Client: The target is a RusA family crossover junction endodeoxyribonuclease from Cyanophyceae.

Target sequence: MTVRQEAEKYWLSEQKATTGFVMLQVTYFYDAIAIDVDNIVKPIQDAIIGLAYVDDDQITDVLVRKRNLSSNFRIENMTSTLAEGFSRGNEFLHIVVTDAPDQEVLI

Starting minibinder: GELSFVIPLGPPSEEEKRPPEMSNLEIIKLFDKNLDIDVEIDKKNKEFIVTAYVARGKVTFPIPYDENSEEYKEILKYVEEIRKRKQ

Backbone model:
Amino acid sequence: MTVRQEAEKYWLSEQKATTGFVMLQVTYFYDAIAIDVDNIVKPIQDAIIGLAYVDDDQITDVLVRKRNLSSNFRIENMTSTLAEGFSRGNEFLHIVVTDAPDQEVLI
Amino acid sequence: GELSFVIPLGPPSEEEKRPPEMSNLEIIKLFDKNLDIDVEIDKKNKEFIVTAYVARGKVTFPIPYDENSEEYKEILKYVEEIRKRKQ
């Protein structure tokens, strides 16, 4: 299963790739043994070129995190996307591309 | 622009067509189909509190409700069905 094929299932035909800056967020929900997240970030960035953005130079911020599925999660906003991930009962990646933060602010 | 999706990493799942957007009842049913769940009612905050057991942990999330809505009545009916099965 490829990242591109999965991303294409969620991309609405009327949406256009943004030309502005974006932020990429990846949450790796793992069970038992985690793989190295460094090995998954670059393929994800490359796979969605032409969907949410046209050039990976548009990505100004990347947030990558791991979360153990054997934890107790409280999810304040259970989206349809997260529900698909959690309800399968196995490891999954949650990938989000949004508008970038204010480029003139660092916290 | 925005894109949000998930990639399953475990064994191939049973065939499941991806709906573009799910109602709250559909989300509860999706969890109930695949996992063990409990649903509680928090009347103070007017929320259903769904707990699903995943791997050796759990995920808990609220679903705000309006007791005058058809959605509330549908979810309540479904919750009662869940509770009967657990008897």

Consultant: All structures and outcomes here are computed predictions, and none has been confirmed by experiment.

Client: What happens in the first trial, with L3Y and F5Q in the binder's first strand and F31Y in its first helix?

Consultant: They are predicted to diminish binding. Binder F5 lies against target V3, A7, I48 and I95, and glutamine gives up those side-chain contacts. Y3 leaves target I48 and A52 for Q15 and K16, while Y31 keeps its partners. Lost hydrophobic packing is the likely cost, and the starting design remains the parent.

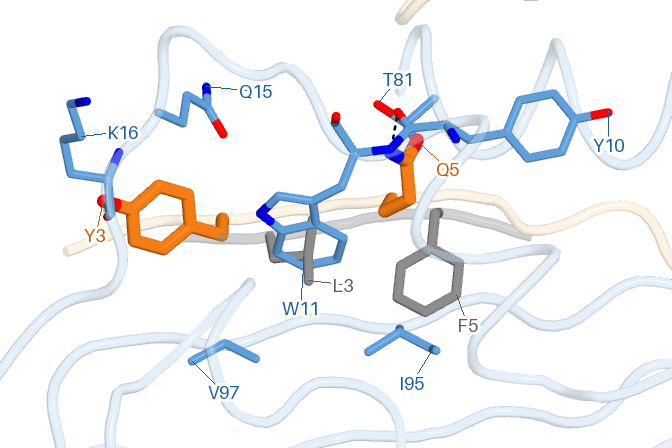
F5Q and L3Y near target Y10, W11 and I95, with old side chains gray, new ones orange and target residues blue. In every panel, a dashed line is a polar contact in that particular model; the text counts only contacts that most of the models share.

Client: How about V6F in the first strand, with I27A and N34E in the helix?

Consultant: The predicted effect is strongly negative. V6 fits against target T81, G85, F92 and H94, whereas the bulkier phenylalanine trades T81 and H94 for E84 and R88. A27 no longer reaches target A83, and E34 loses a hydrogen bond to the target's S87 backbone. Any of these could contribute.

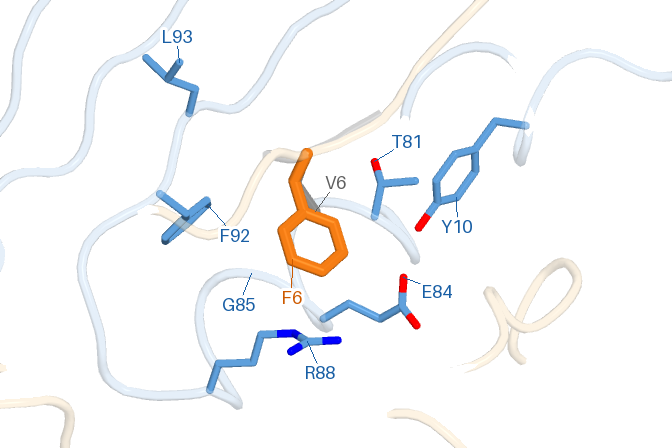
V6F among target T81, E84, G85, R88 and F92.

Client: And the loop swaps S13Q and R18W, with G57L in the fourth strand?

Consultant: Predicted binding is about the same, so the parent stays. L57 gains hydrophobic contact with target L69 and F73, but binder V54, A55 and V59 lose contacts there, perhaps cancelling the gain. W18 drops arginine's contact with target Y10, and position 13 stays peripheral.

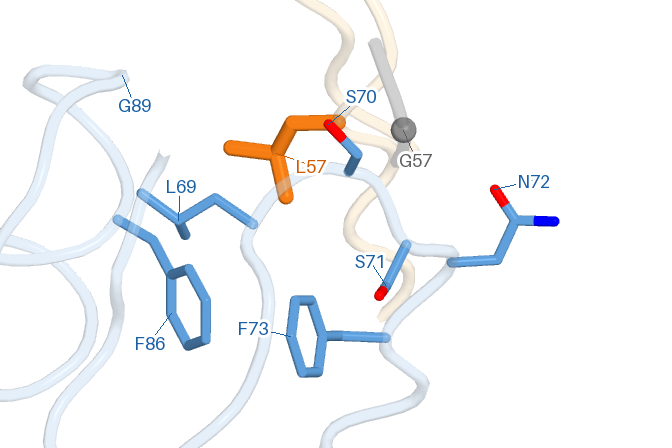
G57L beside target L69 and F73.

Client: What do P11L and R56Y in loops do, together with V59D in the fourth strand?

Consultant: That variant is a much poorer predicted binder. V59 nestles against target F73, I75 and F86; aspartate keeps only F73 and brings a charge to a greasy patch, which is probably costly. Y56 also forfeits arginine's salt bridge with target D31. Position 11 only grazes the target either way.

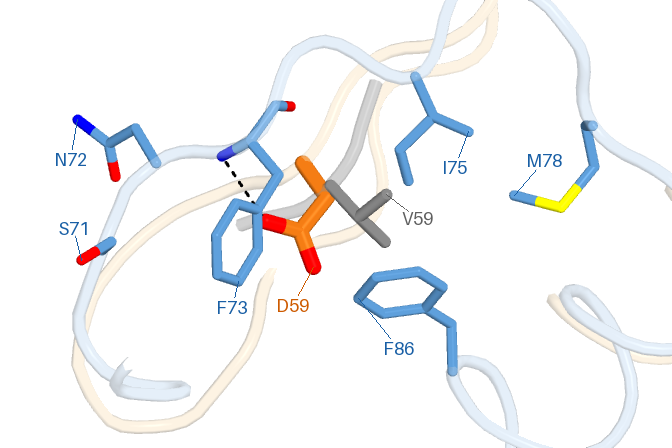
V59D near target F73, I75 and F86.

Client: What about S13A and E21Y in the long loop, plus F61H in the fourth strand?

Consultant: The predicted effect is neutral, and none is kept. Histidine rests against target I75 and M78 as phenylalanine does, suggesting another ring can serve there. Y21 loses glutamate's hydrogen bond to target S80 with no evident net cost, and A13 remains marginal.

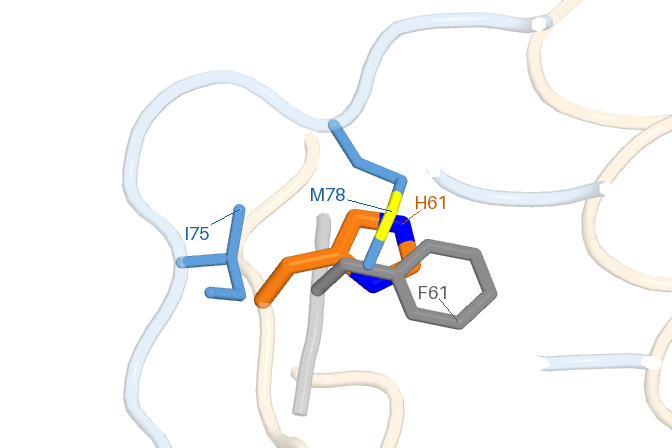
F61H against target I75 and M78.

Client: Suppose the loop takes G10D, and the fourth strand K58M and F61P?

Consultant: These are predicted to diminish binding sharply. The complex cannot be modelled with confidence, so the new contacts are unknown. In the parent, binder K58 and T60 pair through their backbones with target S71, F73 and I75. Proline, a poor strand residue, might disrupt that pairing, and D10 might repel nearby target E91.

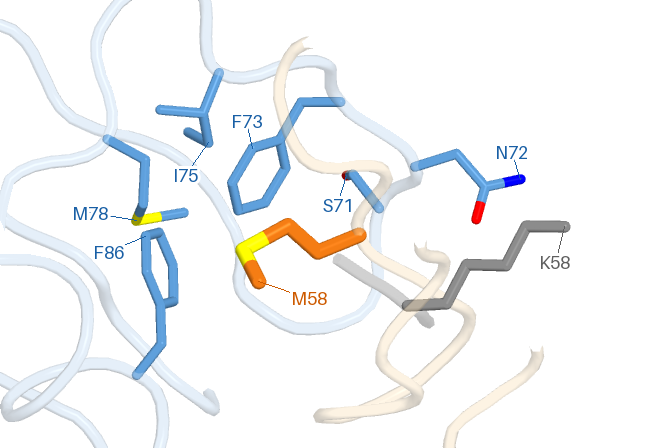
K58M beside target S71, N72 and F73.

Client: How does the helix respond to F31L and N34S?

Consultant: Predicted binding hardly moves, and the parent stands. F31 touches target M78, A83, F86 and S87, while leucine retains only S87. S34 loses the hydrogen bond to that residue's backbone. These helix contacts appear less critical than their extent suggests.

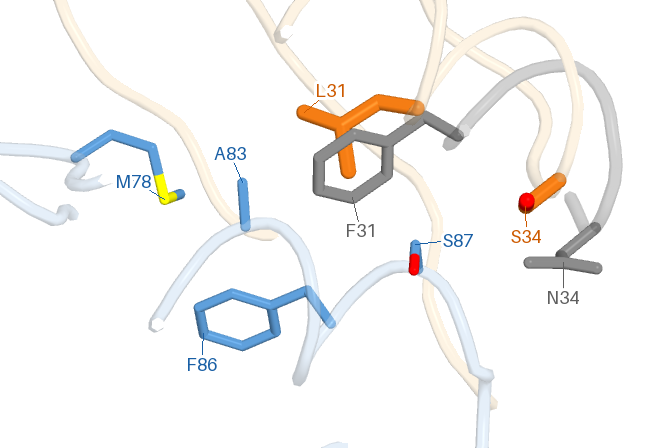
F31L and N34S facing target M78, A83, F86 and S87.

Client: What of P8Q in the first strand, A55G in a loop and P62I in the fourth strand?

Consultant: Together they leave predicted binding essentially unchanged and are set aside. Q8 preserves proline's contact with target R88 and adds a hydrogen bond to the G85 backbone. G55 withdraws from target L69 and I62 from target E76, so gains and losses may balance.

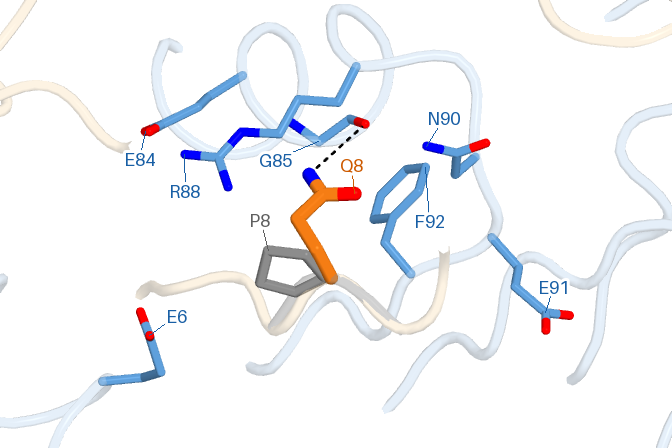
P8Q near target G85 and R88.

Client: And the loop swaps M22L and A55K?

Consultant: This pair is predicted to boost binding, and the variant becomes the parent. Alanine 55 touches target L69, whereas lysine reaches target N90 and forms a salt bridge with target D31. L22 keeps methionine's contacts with target S80. The new charge pair is the plausible source, though neither swap is tried alone.

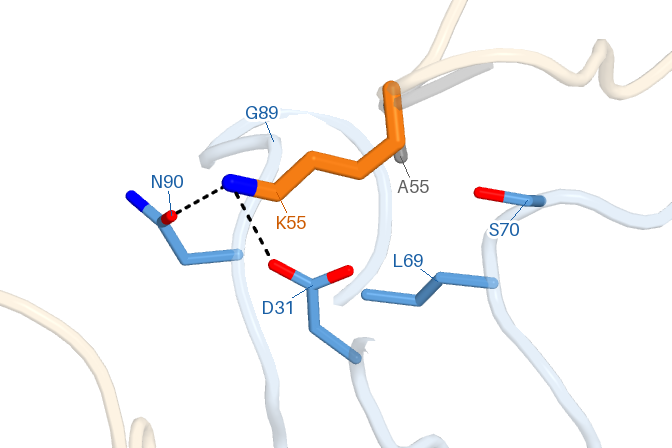
A55K among target D31, L69 and N90.

Client: On that parent, what do E2K in the first strand and R18N in the long loop do?

Consultant: They make no real difference to predicted binding and are not kept. Position 2 exchanges contact with target T98 for a salt bridge with D99, while N18 loses arginine's contact with target E84. An exposed charge pair may be worth little.

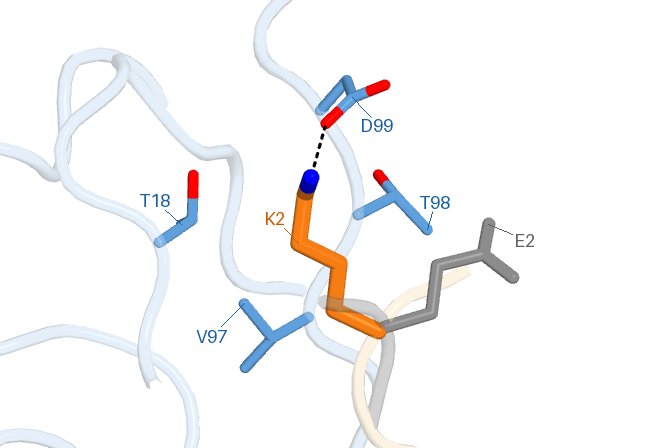
E2K near target T98 and D99.

Client: What if R18N comes with P8L instead?

Consultant: The predicted effect is negligible, so the parent holds. L8 leans on target R88 just as proline does, and N18 only skims target K9, Y10 and E84. Position 8 appears tolerant.

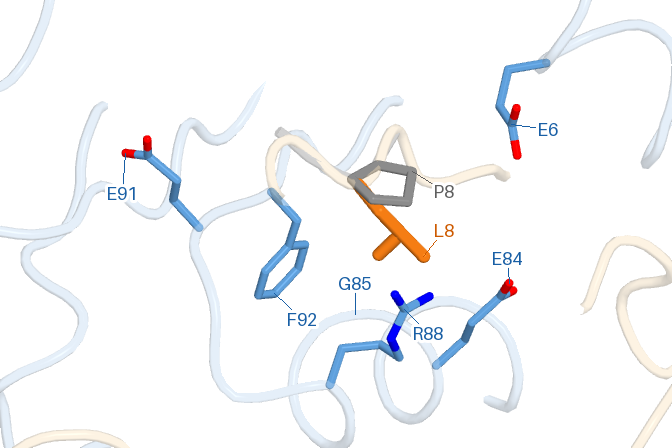
P8L beside target R88.

Client: And R18N with L3F in the first strand and P11G in the loop?

Consultant: This is a better predicted binder, and all three swaps enter the parent. In the previous parent, L3 touches target W11 and A52; phenylalanine adds A7, Y10 and L51, apparently filling that hydrophobic site more fully. The strand also gains contacts with target V96 and D99. G11 and N18 have little target contact, but could alter the loop's shape.

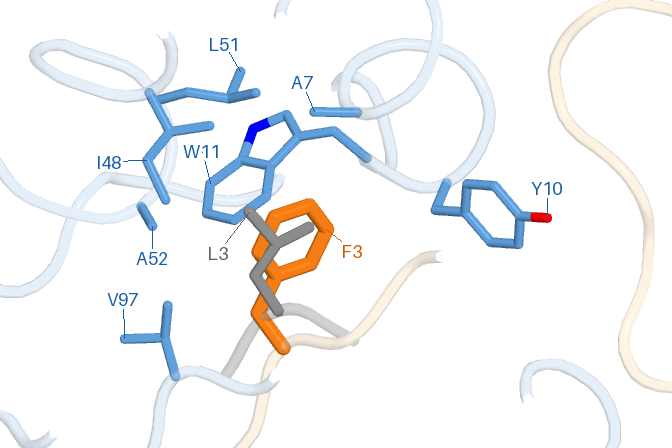
L3F among target A7, Y10, W11, L51 and A52.

Client: What comes of E16M and E21R in the long loop, with V54Q in the third strand?

Consultant: Predicted binding stays level, and the parent is retained. Q54 trades valine's contacts with target L69 and G89 for a hydrogen bond to the target's F86 backbone, seemingly an even exchange. Positions 16 and 21 remain at the fringe.

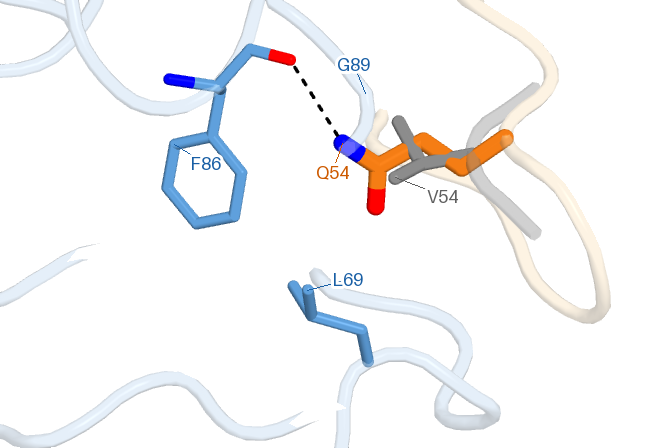
V54Q near target L69, F86 and G89.

Client: How do E2K, L22K and K55L fare together?

Consultant: Their predicted effect is neutral, and none carries forward. L55 still touches target D31 and L69 but loses the salt bridge and a hydrogen bond to N90. Binder R56 bridges to target D31 instead, and K22 pairs with target E84, which may compensate. K2 keeps target T98 but loses V96.

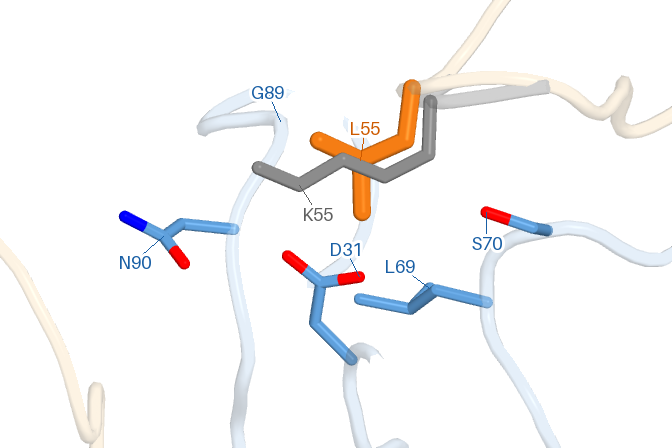
K55L beside target D31, L69 and N90.

Client: What about F3L, with T60I in the fourth strand?

Consultant: The predicted effect is negative. Of the ring's side-chain partners, leucine keeps only target W11, and binder G1 loses its backbone bond to target D99. I60 preserves threonine's backbone pairing with target F73 and I75. That points to position 3, without isolating it.

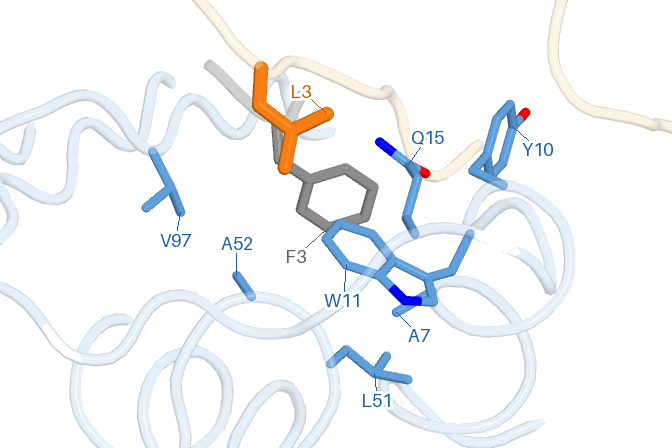
F3L near target A7, Y10, W11 and A52.

Client: And F3M, with L9E and K55Q in loops?

Consultant: They yield a poorer predicted binder. M3 loses target Y10 and L51. L9 sits against target Y28, F92 and L93, and glutamate abandons these while bringing negative charge close to target D31 and E91. Q55 loses the D31 salt bridge. Each is a plausible cost.

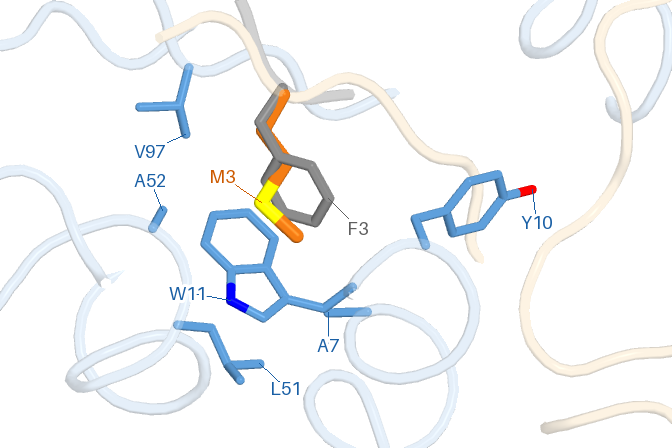
F3M near target A7, W11 and A52.

Client: What happens with G10E and N18Q in the long loop and F31Y in the helix?

Consultant: The combination is predicted to diminish binding. E10 loses glycine's backbone hydrogen bond to target R88 and approaches the like-charged target E91, a possible repulsion. Y31 loses target M78. Q18 gains contacts with target K9 and Y10, evidently too little to compensate.

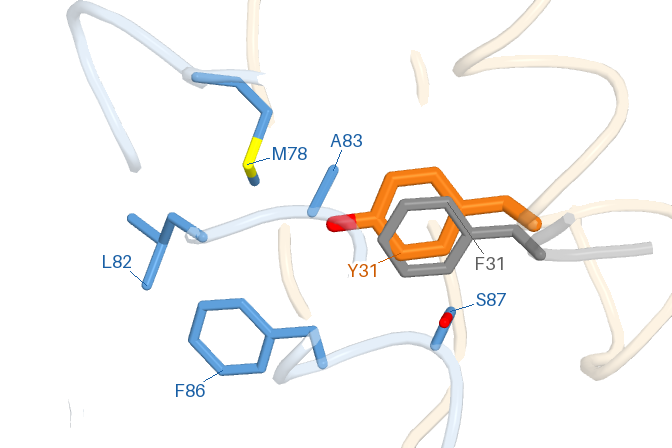
F31Y near target M78, A83, F86 and S87.

Client: What about G1K at the amino terminus, with S13G and E15I in the long loop?

Consultant: The predicted effect is positive, making this the new parent. Both loop positions previously only brush the target. Now G13 makes a backbone hydrogen bond to target R88, while I15 makes one to target K9 and rests against Y10. K1 keeps glycine's backbone bond to target D99. A better-seated loop is a reasonable explanation, though the credit cannot be divided.

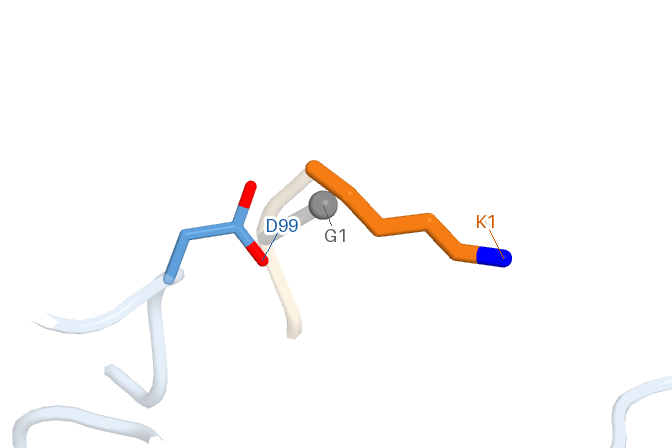
G1K beside target D99.

Client: And the loop swaps E14L and L35M?

Consultant: That variant is a poorer predicted binder. L14 loses glutamate's contact with target M1, while M35 touches target S87 as leucine does. Binder G10 and N34 also lose hydrogen bonds to target R88 and S87. The contacts do not reveal which swap is responsible.

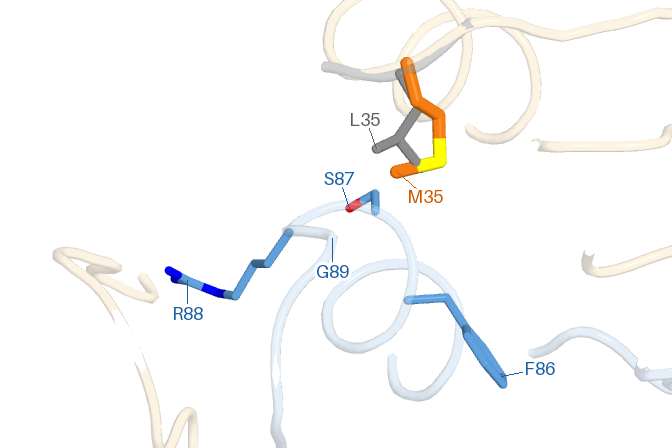
L35M near target S87.

Client: Which design is best overall?

Consultant: The parent carrying G1K, L3F, P11G, S13G, E15I, R18N, M22L and A55K. It is a far better predicted binder than the start, with a confidently modelled interface.

Final sequence: KEFSFVIPLGGPGEIEKNPPELSNLEIIKLFDKNLDIDVEIDKKNKEFIVTAYVKRGKVTFPIPYDENSEEYKEILKYVEEIRKRKQ

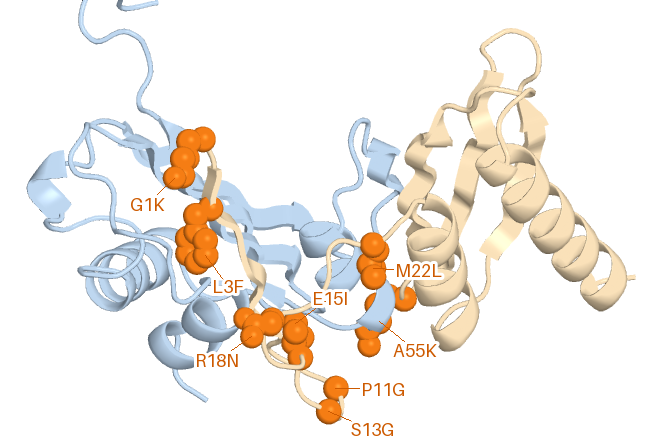
The final complex, with the target pale blue, the binder pale orange and side chains that differ from the start as orange spheres.

Client: So what does this target want from a binder?

Consultant: The predictions favor two strands that pair with the target's backbone: binder positions 3 to 9 along target V97 to E91, and 58 to 60 along target S71 to I75. Because swaps come in groups, individual preferences are inferences.

The first strand and the residue after it favor hydrophobic side chains: phenylalanine at 3 by target Y10 and W11, phenylalanine at 5 by I48 and I95, a compact valine at 6, and leucine at 9 by Y28 and L93. The other strand favors valine at 59 against target F73 and F86, and a ring at 61 against I75 and M78.

A positive charge at binder 55 or 56 appears to suit target D31. The long loop does best with glycines at 10, 11 and 13 and isoleucine at 15, lying along target R88, K9 and Y10. Binder positions 2, 8, 21 and 54 look tolerant.

The predictions argue against polar or charged residues at binder 5, 9 and 59, acidic residues near target D31 and E91, extra bulk at 6 and proline at 61. Tyrosine at 31 also merits caution, since it appears only in poorer predicted binders.